Client: Which surface of the target, a bacterial guanylate kinase, does this 73-residue minibinder cover?
Target: MPNNFIVITAPSGAGKSTLIEKLRKQDPALVFSVSYTTRAPRGREQHGREYFFISEQEFRKMISNNEFLEWAEVHGNLYGTSSAFINEQLSCGKTVLLDIDVQGSIILMDKGVKAVYIFISVPSIAELEKRLRRRATDAPEVIEKRLKNAEKEMAEMHRWQHVIINDNLERAFQNLKIIIYSM
Starting binder: SEEELYQLFKKGFLNKYEYVKNNPNKYELMKPRMKAFFKAFDVSEKLARKFYKRLLKEVKDPEQKEIIEKLLQ

Predicted starting complex, target first:
């Protein structure tokens, strides 16, 4: 189902959440998959909205029951995508978006999962550093770790056919719409 | 350009049709998708009707024609 399962990936700070929010407002009929995680909610996050926040024991039980399309450990927390929800929505003819990290996207690609894979990038690591430090939400050593991880993730970018450089929000959003509504 | 936008519209219609063609609710799935396209690309009702009329002349599949005719209403 080439244009109806859409997988969106970005390094932290690339503006993915802003672009996804614009897309939600533009097209309320798009179905977004809610991932599972073992990390605690942050800020005003709510169970069933940003993530399904579950215990590690519950997560590992789902692994053993083969309930995940993909799962990965990121910074000491587990993240996973439920197969059942996605398959049901796709079987109903819905367009489903999945917002996951680079590791999760590569797992899906390696399994041969048919989807439209989109990588949202920044123009450079230097630009990403400016964005991360401007937010002032992380300690300097955390920012350095995120930059190293982002560099590794951007090195995998050659795997994607659809790469959007977010140097201008409106241009990036226009490119995202073109991919979603024509492919 | 209007031509580029038409080609994008045509590609989007045909790809969504291929996805839903075996679904008994295909019209109800197509209608909101095409409406979202026109909203996403700021296509007026007048231009959308022009696009549908042009596409109707270009497709040969009777079922695709029927869906386009319903969307024109």
């Amino acid at each position: 189902m080439p244009n109806n399962f859409i997988v969106i990936t970005a390094p932290s700070g690339a503006g993915k959440s802003t672009l996804i929010e614009k897309l939600r407002k533009q097209d309320p009929a798009l179905v977004f998959s809610v991932s599972y995680t073992t990390r605690a909610p942050r800020g005003r996050e709510q169970h069933g909205r940003e993530y399904f926040f579950i215990s590690e024991q519950e997560f590992r039980k789902m692994i053993s029951n083969n309930e995940f399309l993909e799962w990965a450990e990121v910074h000491g927390n587990l993240y996973g995508t439920s197969s059942a929800f996605i398959n049901e929505q796709l079987s109903c003819g819905k367009t489903v978006l999945l917002d996951i990290d680079v590791q999760g996207s590569i797992i899906l690609m390696d399994k041969g999962v048919k989807a439209v894979y989109i990588f949202i990038s920044v123009p450079s690591i230097a630009e990403l550093e400016k964005r991360l430090r401007r937010r002032a939400t992380d300690a300097p050593e955390v920012i350095e770790k995120r930059l190293k991880n982002a560099e590794k993730e951007m090195a995998e970018m050659h795997r994607w056919q659809h790469v959007i450089i977010n140097d201008n929000l409106e241009r990036a959003f226009q490119n995202l719409k073109i991919i979603i509504y024509s492919m | 350009s209007e031509e580029e936008l038409y080609q994008l519209f045509k590609k989007g219609f045909l790809n969504k049709y291929e996805y839903v063609k075996n679904n008994p609710n295909k019209y109800e799935l197509m209608k909101p998708r095409m409406k979202a396209f026109f909203k996403a690309f700021d296509v007026s009702e007048k231009l959308a009707r022009k696009f549908y009329k042009r596409l109707l002349k270009e497709v040969k599949d009777p079922e695709q024609k029927e869906i386009i005719e319903k969307l024109l209403q």

Consultant: Mainly the C-terminal helix, plus the loop around G93 and the N-terminus. Binder L8, F37, A40 and F41 gather around target K177, I178, Y181 and S182, while binder N15, K16, Y19 and R33 hydrogen-bond to the target's backbone. All structures and outcomes here are computed, not measured.

Client: What comes of N to I at position 23 and K to M at position 26?

Consultant: The result is expected to be a stronger binder and becomes the current lead. In its loop, I23 grazes target S91 and C92 as asparagine does, and also G93. Position 26, in helix 2, has no lasting contact either way. Binder F41 adds target Q174, but neither edit can be credited alone.

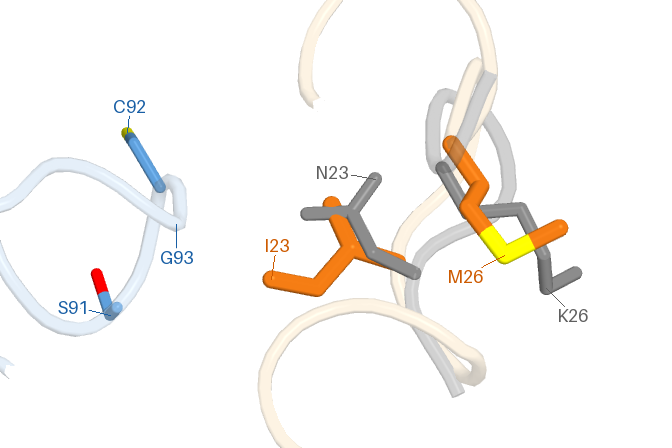
N to I at position 23 and K to M at position 26, with old side chains gray, new ones orange and target S91, C92 and G93 blue. In every panel, a dashed line is a polar contact in that particular model; the text counts only contacts that most of the models share.

Client: And M to G at position 26?

Consultant: It is expected to bind about equally well, so the lead stays. Neither residue engages the target, suggesting methionine is dispensable.

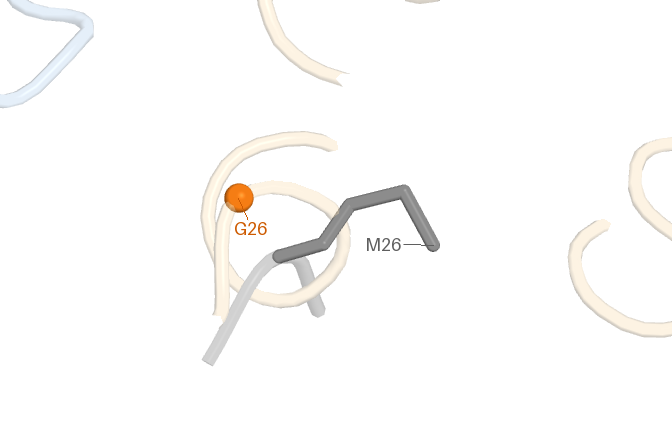
M to G at position 26, with no target residue close enough to draw.

Client: How about L to F at position 8 with A to L at position 40?

Consultant: Expect a much weaker binder, with no reliable placement on the target. In the lead, L8 of helix 1 rests against target I178 and S182, while A40 of helix 2 meets Y181 and bonds through its backbone to K177. Either larger residue might crowd this area.

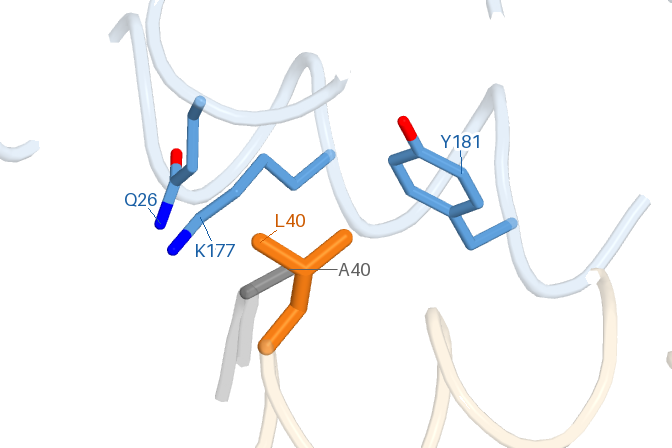
A to L at position 40, beside target Q26, K177 and Y181.

Client: P to A at position 32 and E to K at position 63?

Consultant: This is expected to be a stronger binder, and both edits carry forward. Neither position holds a target contact before or after. Removing proline may steady helix 2, though the charge reversal in helix 4 could also matter.

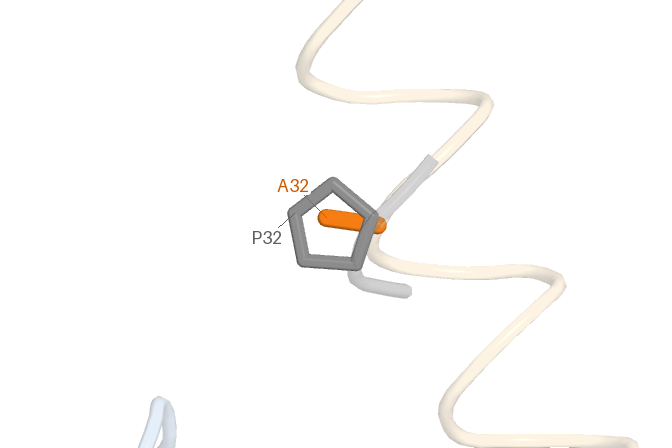
P to A at position 32, with no target residue within drawing range.

Client: In helix 1, what about G to M at position 12 and N to S at position 15?

Consultant: A much weaker binder is expected. M12 presses on target Y181, which glycine only skims. S15 meets target P2 but lacks asparagine's M183 contact and hydrogen bond to the S182 backbone, and binder K11 loses S182. Serine may be too short, or methionine too bulky.

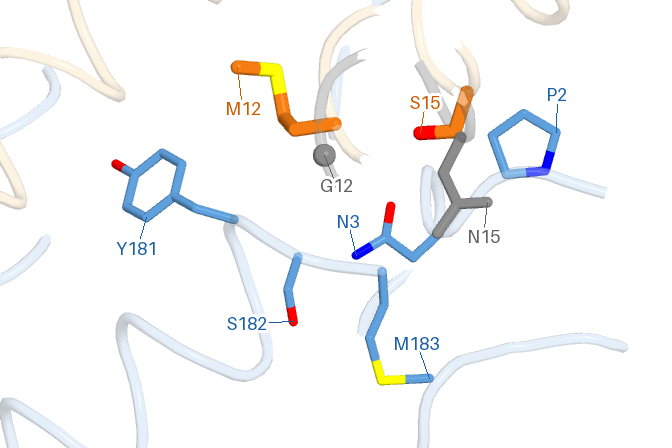
G to M at position 12 and N to S at position 15, near target P2, N3 and Y181 to M183.

Client: K to R at position 11 and F to S at position 41?

Consultant: That round is expected to give a much weaker binder. R11, in helix 1, turns a simple contact with target S182 into hydrogen bonds. However, S41 in helix 2 gives up the ring's contacts with target Q174, K177, I178 and Y181, and binder N15 and R33 lose bonds to the target's backbone. New polar contacts apparently cannot compensate.

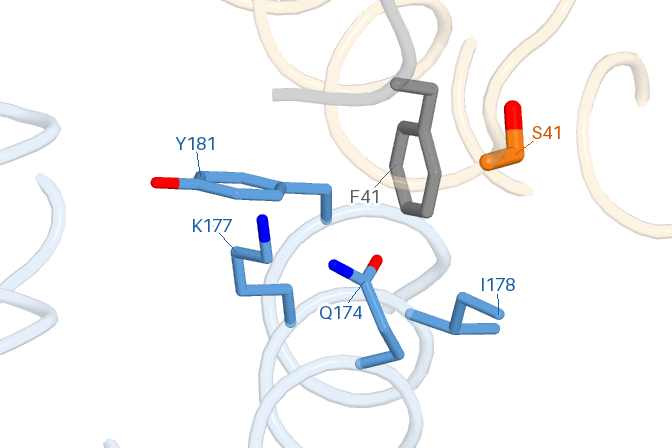
F to S at position 41, with target Q174, K177, I178 and Y181.

Client: Suppose we take K to L at position 11 and F to I at position 41?

Consultant: The variant is expected to be a much weaker binder, and its pose is uncertain. Branched isoleucine may not cover the target helix as phenylalanine does, and leucine may suit polar target S182 less than lysine.

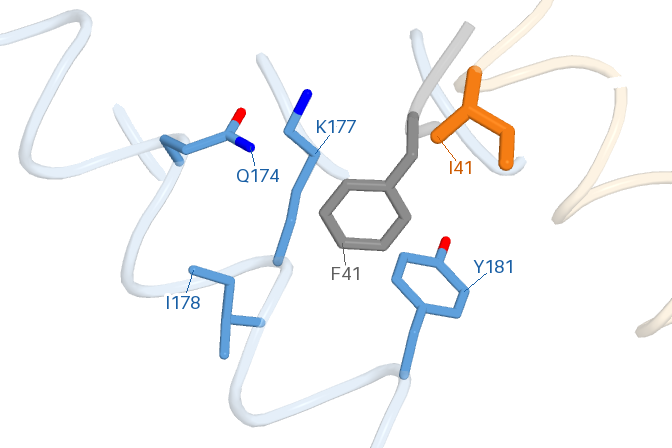
F to I at position 41, overlaid on the earlier pose beside target Q174, K177, I178 and Y181.

Client: N to E at position 15 with F to W at position 37?

Consultant: It is expected to be a weaker binder. W37, in helix 2, retains the contact with target Y181 and adds a hydrogen bond to S182. E15 merely brushes target N3 and M183, losing the bond to the S182 backbone, perhaps because glutamate lacks asparagine's hydrogen-bond donor.

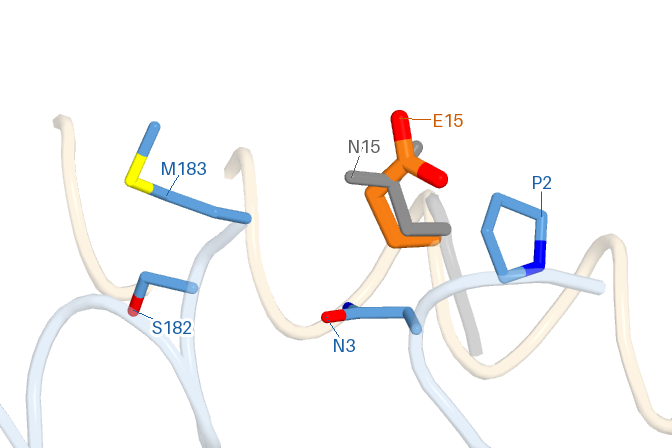
N to E at position 15, near target P2, N3, S182 and M183.

Client: What of A to L at position 36 and F to Y at position 41?

Consultant: Expect a much weaker binder, without a dependable pose. In the lead, A36 of helix 2 lightly touches target D27 and Y181. Leucine may not fit there, or tyrosine's hydroxyl may disturb the site F41 occupies.

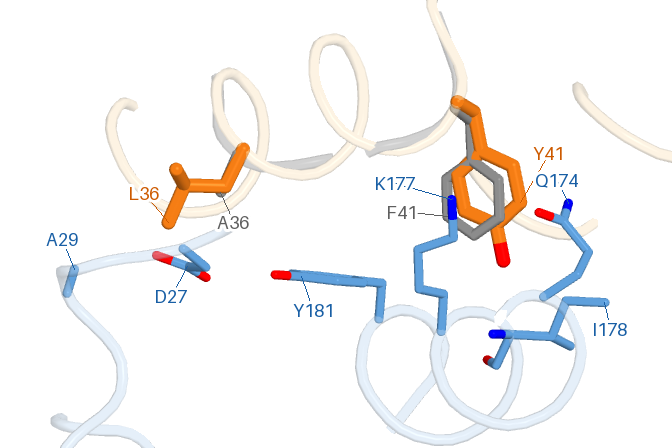
A to L at position 36 and F to Y at position 41, overlaid on the earlier pose near target D27, K177, I178 and Y181.

Client: L to K at position 8 and K to D at position 11?

Consultant: Together they are expected to make a much weaker binder. K8 keeps target I178 but loses S182, which D11 now hardly reaches. A charge beside nonpolar I178 is plausibly costly, as is shortening residue 11.

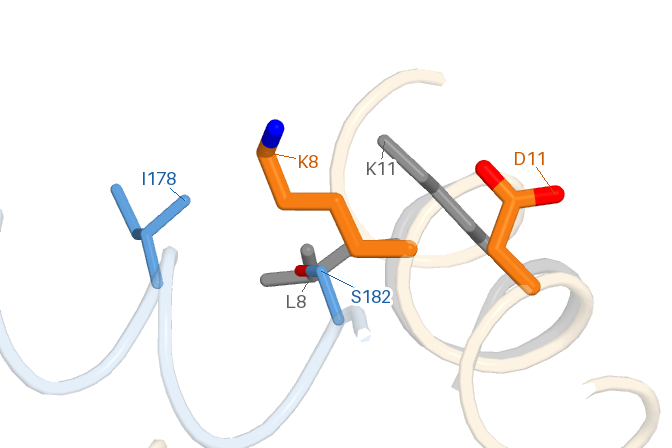
L to K at position 8 and K to D at position 11, with target I178 and S182.

Client: And L to I at position 8 with R to N at position 33?

Consultant: A much weaker binder is expected, with no trustworthy pose. In the lead, R33 reaches from helix 2 along target Y181 and bonds to the I180 backbone. Asparagine is probably too short for that, and isoleucine's different branching may also hurt.

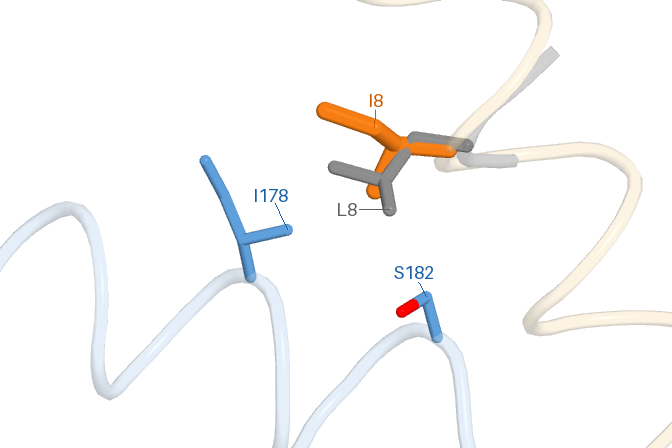
L to I at position 8, beside target I178 and S182.

Client: I to L at position 23 and A to V at position 36?

Consultant: This pair is expected to be a weaker binder. L23 skims the same target residues as isoleucine, while V36 sits more firmly against target D27 and Y181. Binder L29 loses target G93, and binder K39 its bond to the Q26 backbone, so the added bulk may shift helix 2.

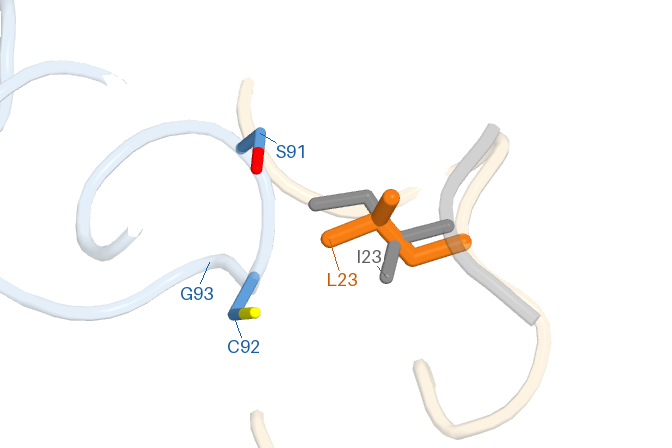
I to L at position 23, near target S91, C92 and G93.

Client: How does K to H at position 16 fare with F to S at position 41?

Consultant: It is expected to be a much weaker binder. H16, in helix 1, lacks lysine's bond to the target G93 backbone and only grazes N4. S41 keeps just a faint touch on target I178, and binder N15 loses its S182 bond. Both target patches seem less well held.

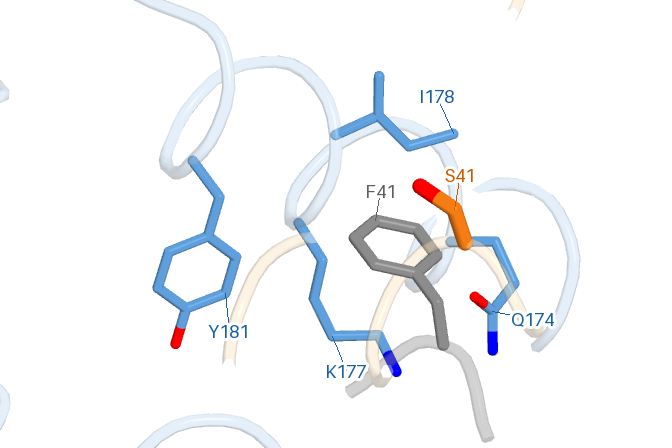
F to S at position 41, among target Q174, K177, I178 and Y181.

Client: Y to F at position 6?

Consultant: Predicted binding is essentially unchanged, and the lead stands. Neither ring at this helix 1 site engages the target, so the hydroxyl seems unimportant.

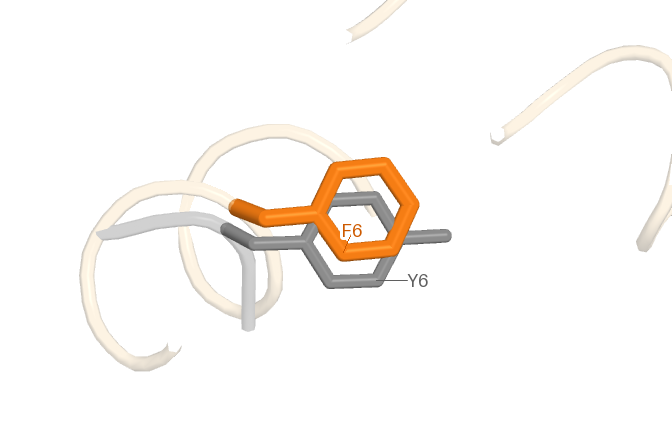
Y to F at position 6, with no target residue near enough to show.

Client: F to L at position 51?

Consultant: This is expected to be a stronger binder and becomes the current lead. Position 51, in helix 3, makes no stable target contact with either residue, yet binder K16 gains a hydrogen bond to target N4. Leucine may adjust how the binder's helices sit together.

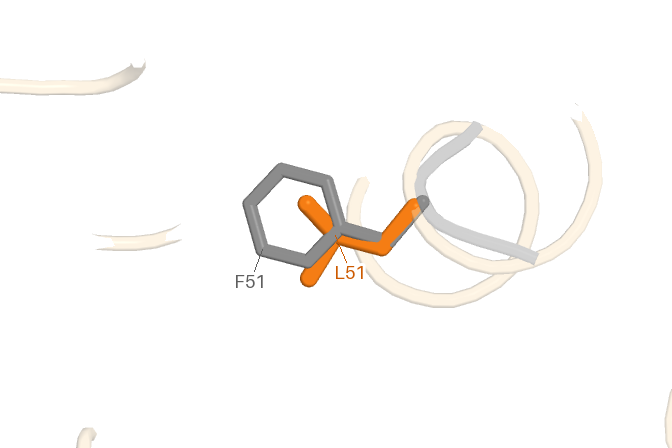
F to L at position 51, with no target residue close enough to appear.

Client: F to Y at position 37 and A to P at position 40?

Consultant: Expect a much weaker binder, whose placement is unresolved. Both original residues lie against target Y181. Proline could distort helix 2 where its backbone bonds to target K177, though tyrosine's hydroxyl may contribute.

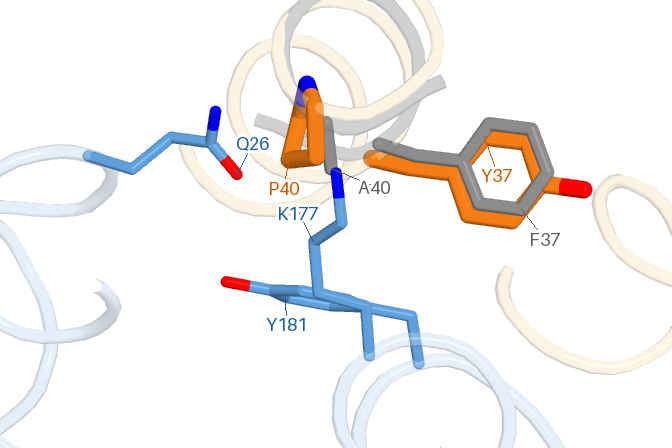
F to Y at position 37 and A to P at position 40, near target Q26, K177 and Y181.

Client: V to Y at position 20 with I to L at position 23?

Consultant: The variant is expected to be a weaker binder. Y20, in helix 1, lies against target G93, which valine only brushes, and bonds to its backbone, while binder K16 loses its bond there. Binder R33 trades target I180 and Y181 for a salt bridge with D27. Tyrosine may displace useful contacts, but L23, despite unchanged contacts, appears in two weaker variants.

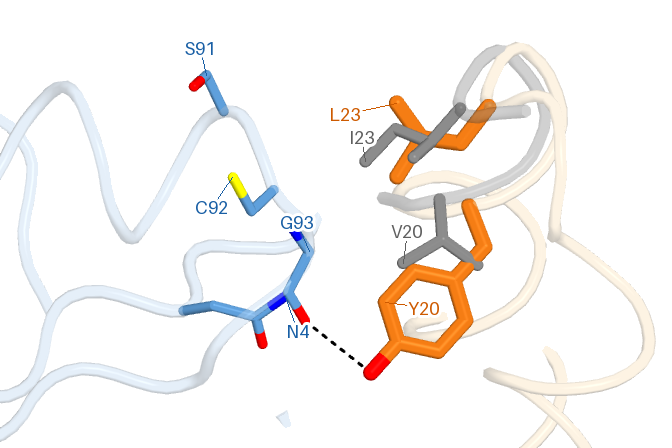
V to Y at position 20 and I to L at position 23, with target N4, S91, C92 and G93.

Client: Which design is best overall?

Consultant: The current lead, carrying I23, M26, A32, L51 and K63, is expected to be a much stronger binder than the start, with a confidently modelled interface.
Final binder: SEEELYQLFKKGFLNKYEYVKNIPNMYELMKARMKAFFKAFDVSEKLARKLYKRLLKEVKDPKQKEIIEKLLQ

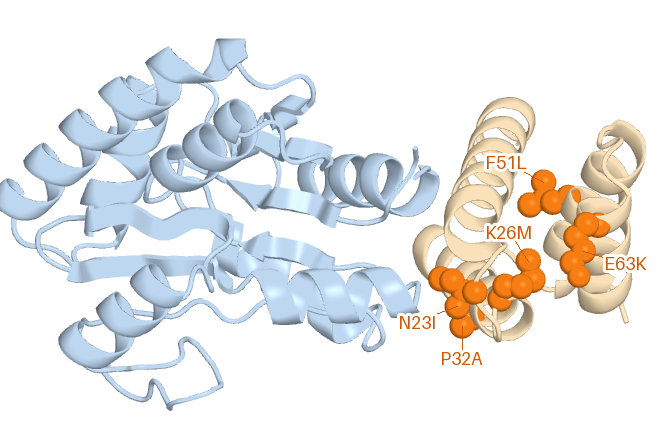
The final complex, with the target pale blue, the binder pale orange and side chains differing from the start as orange spheres.

Client: So what does this target want?

Consultant: The predictions favor nonpolar cover for target I178 and Y181, from binder L8, F37 and F41, with small residues at 12, 36 and 40. Around that, they favor hydrogen-bond donors reaching the target's backbone: binder N15 to S182, K16 to G93, Y19 to L90 and K94, and R33 to I180 and M183. Binder K11 supplies a long side chain against S182.

They disfavor replacing L8 or F41, adding bulk near target Y181, putting proline at 40, and trading established backbone bonds for new contacts, although paired edits leave individual blame uncertain. The predicted gains come from the interface's edge or beyond, so the favored approach is to preserve the central contacts and refine the scaffold around them.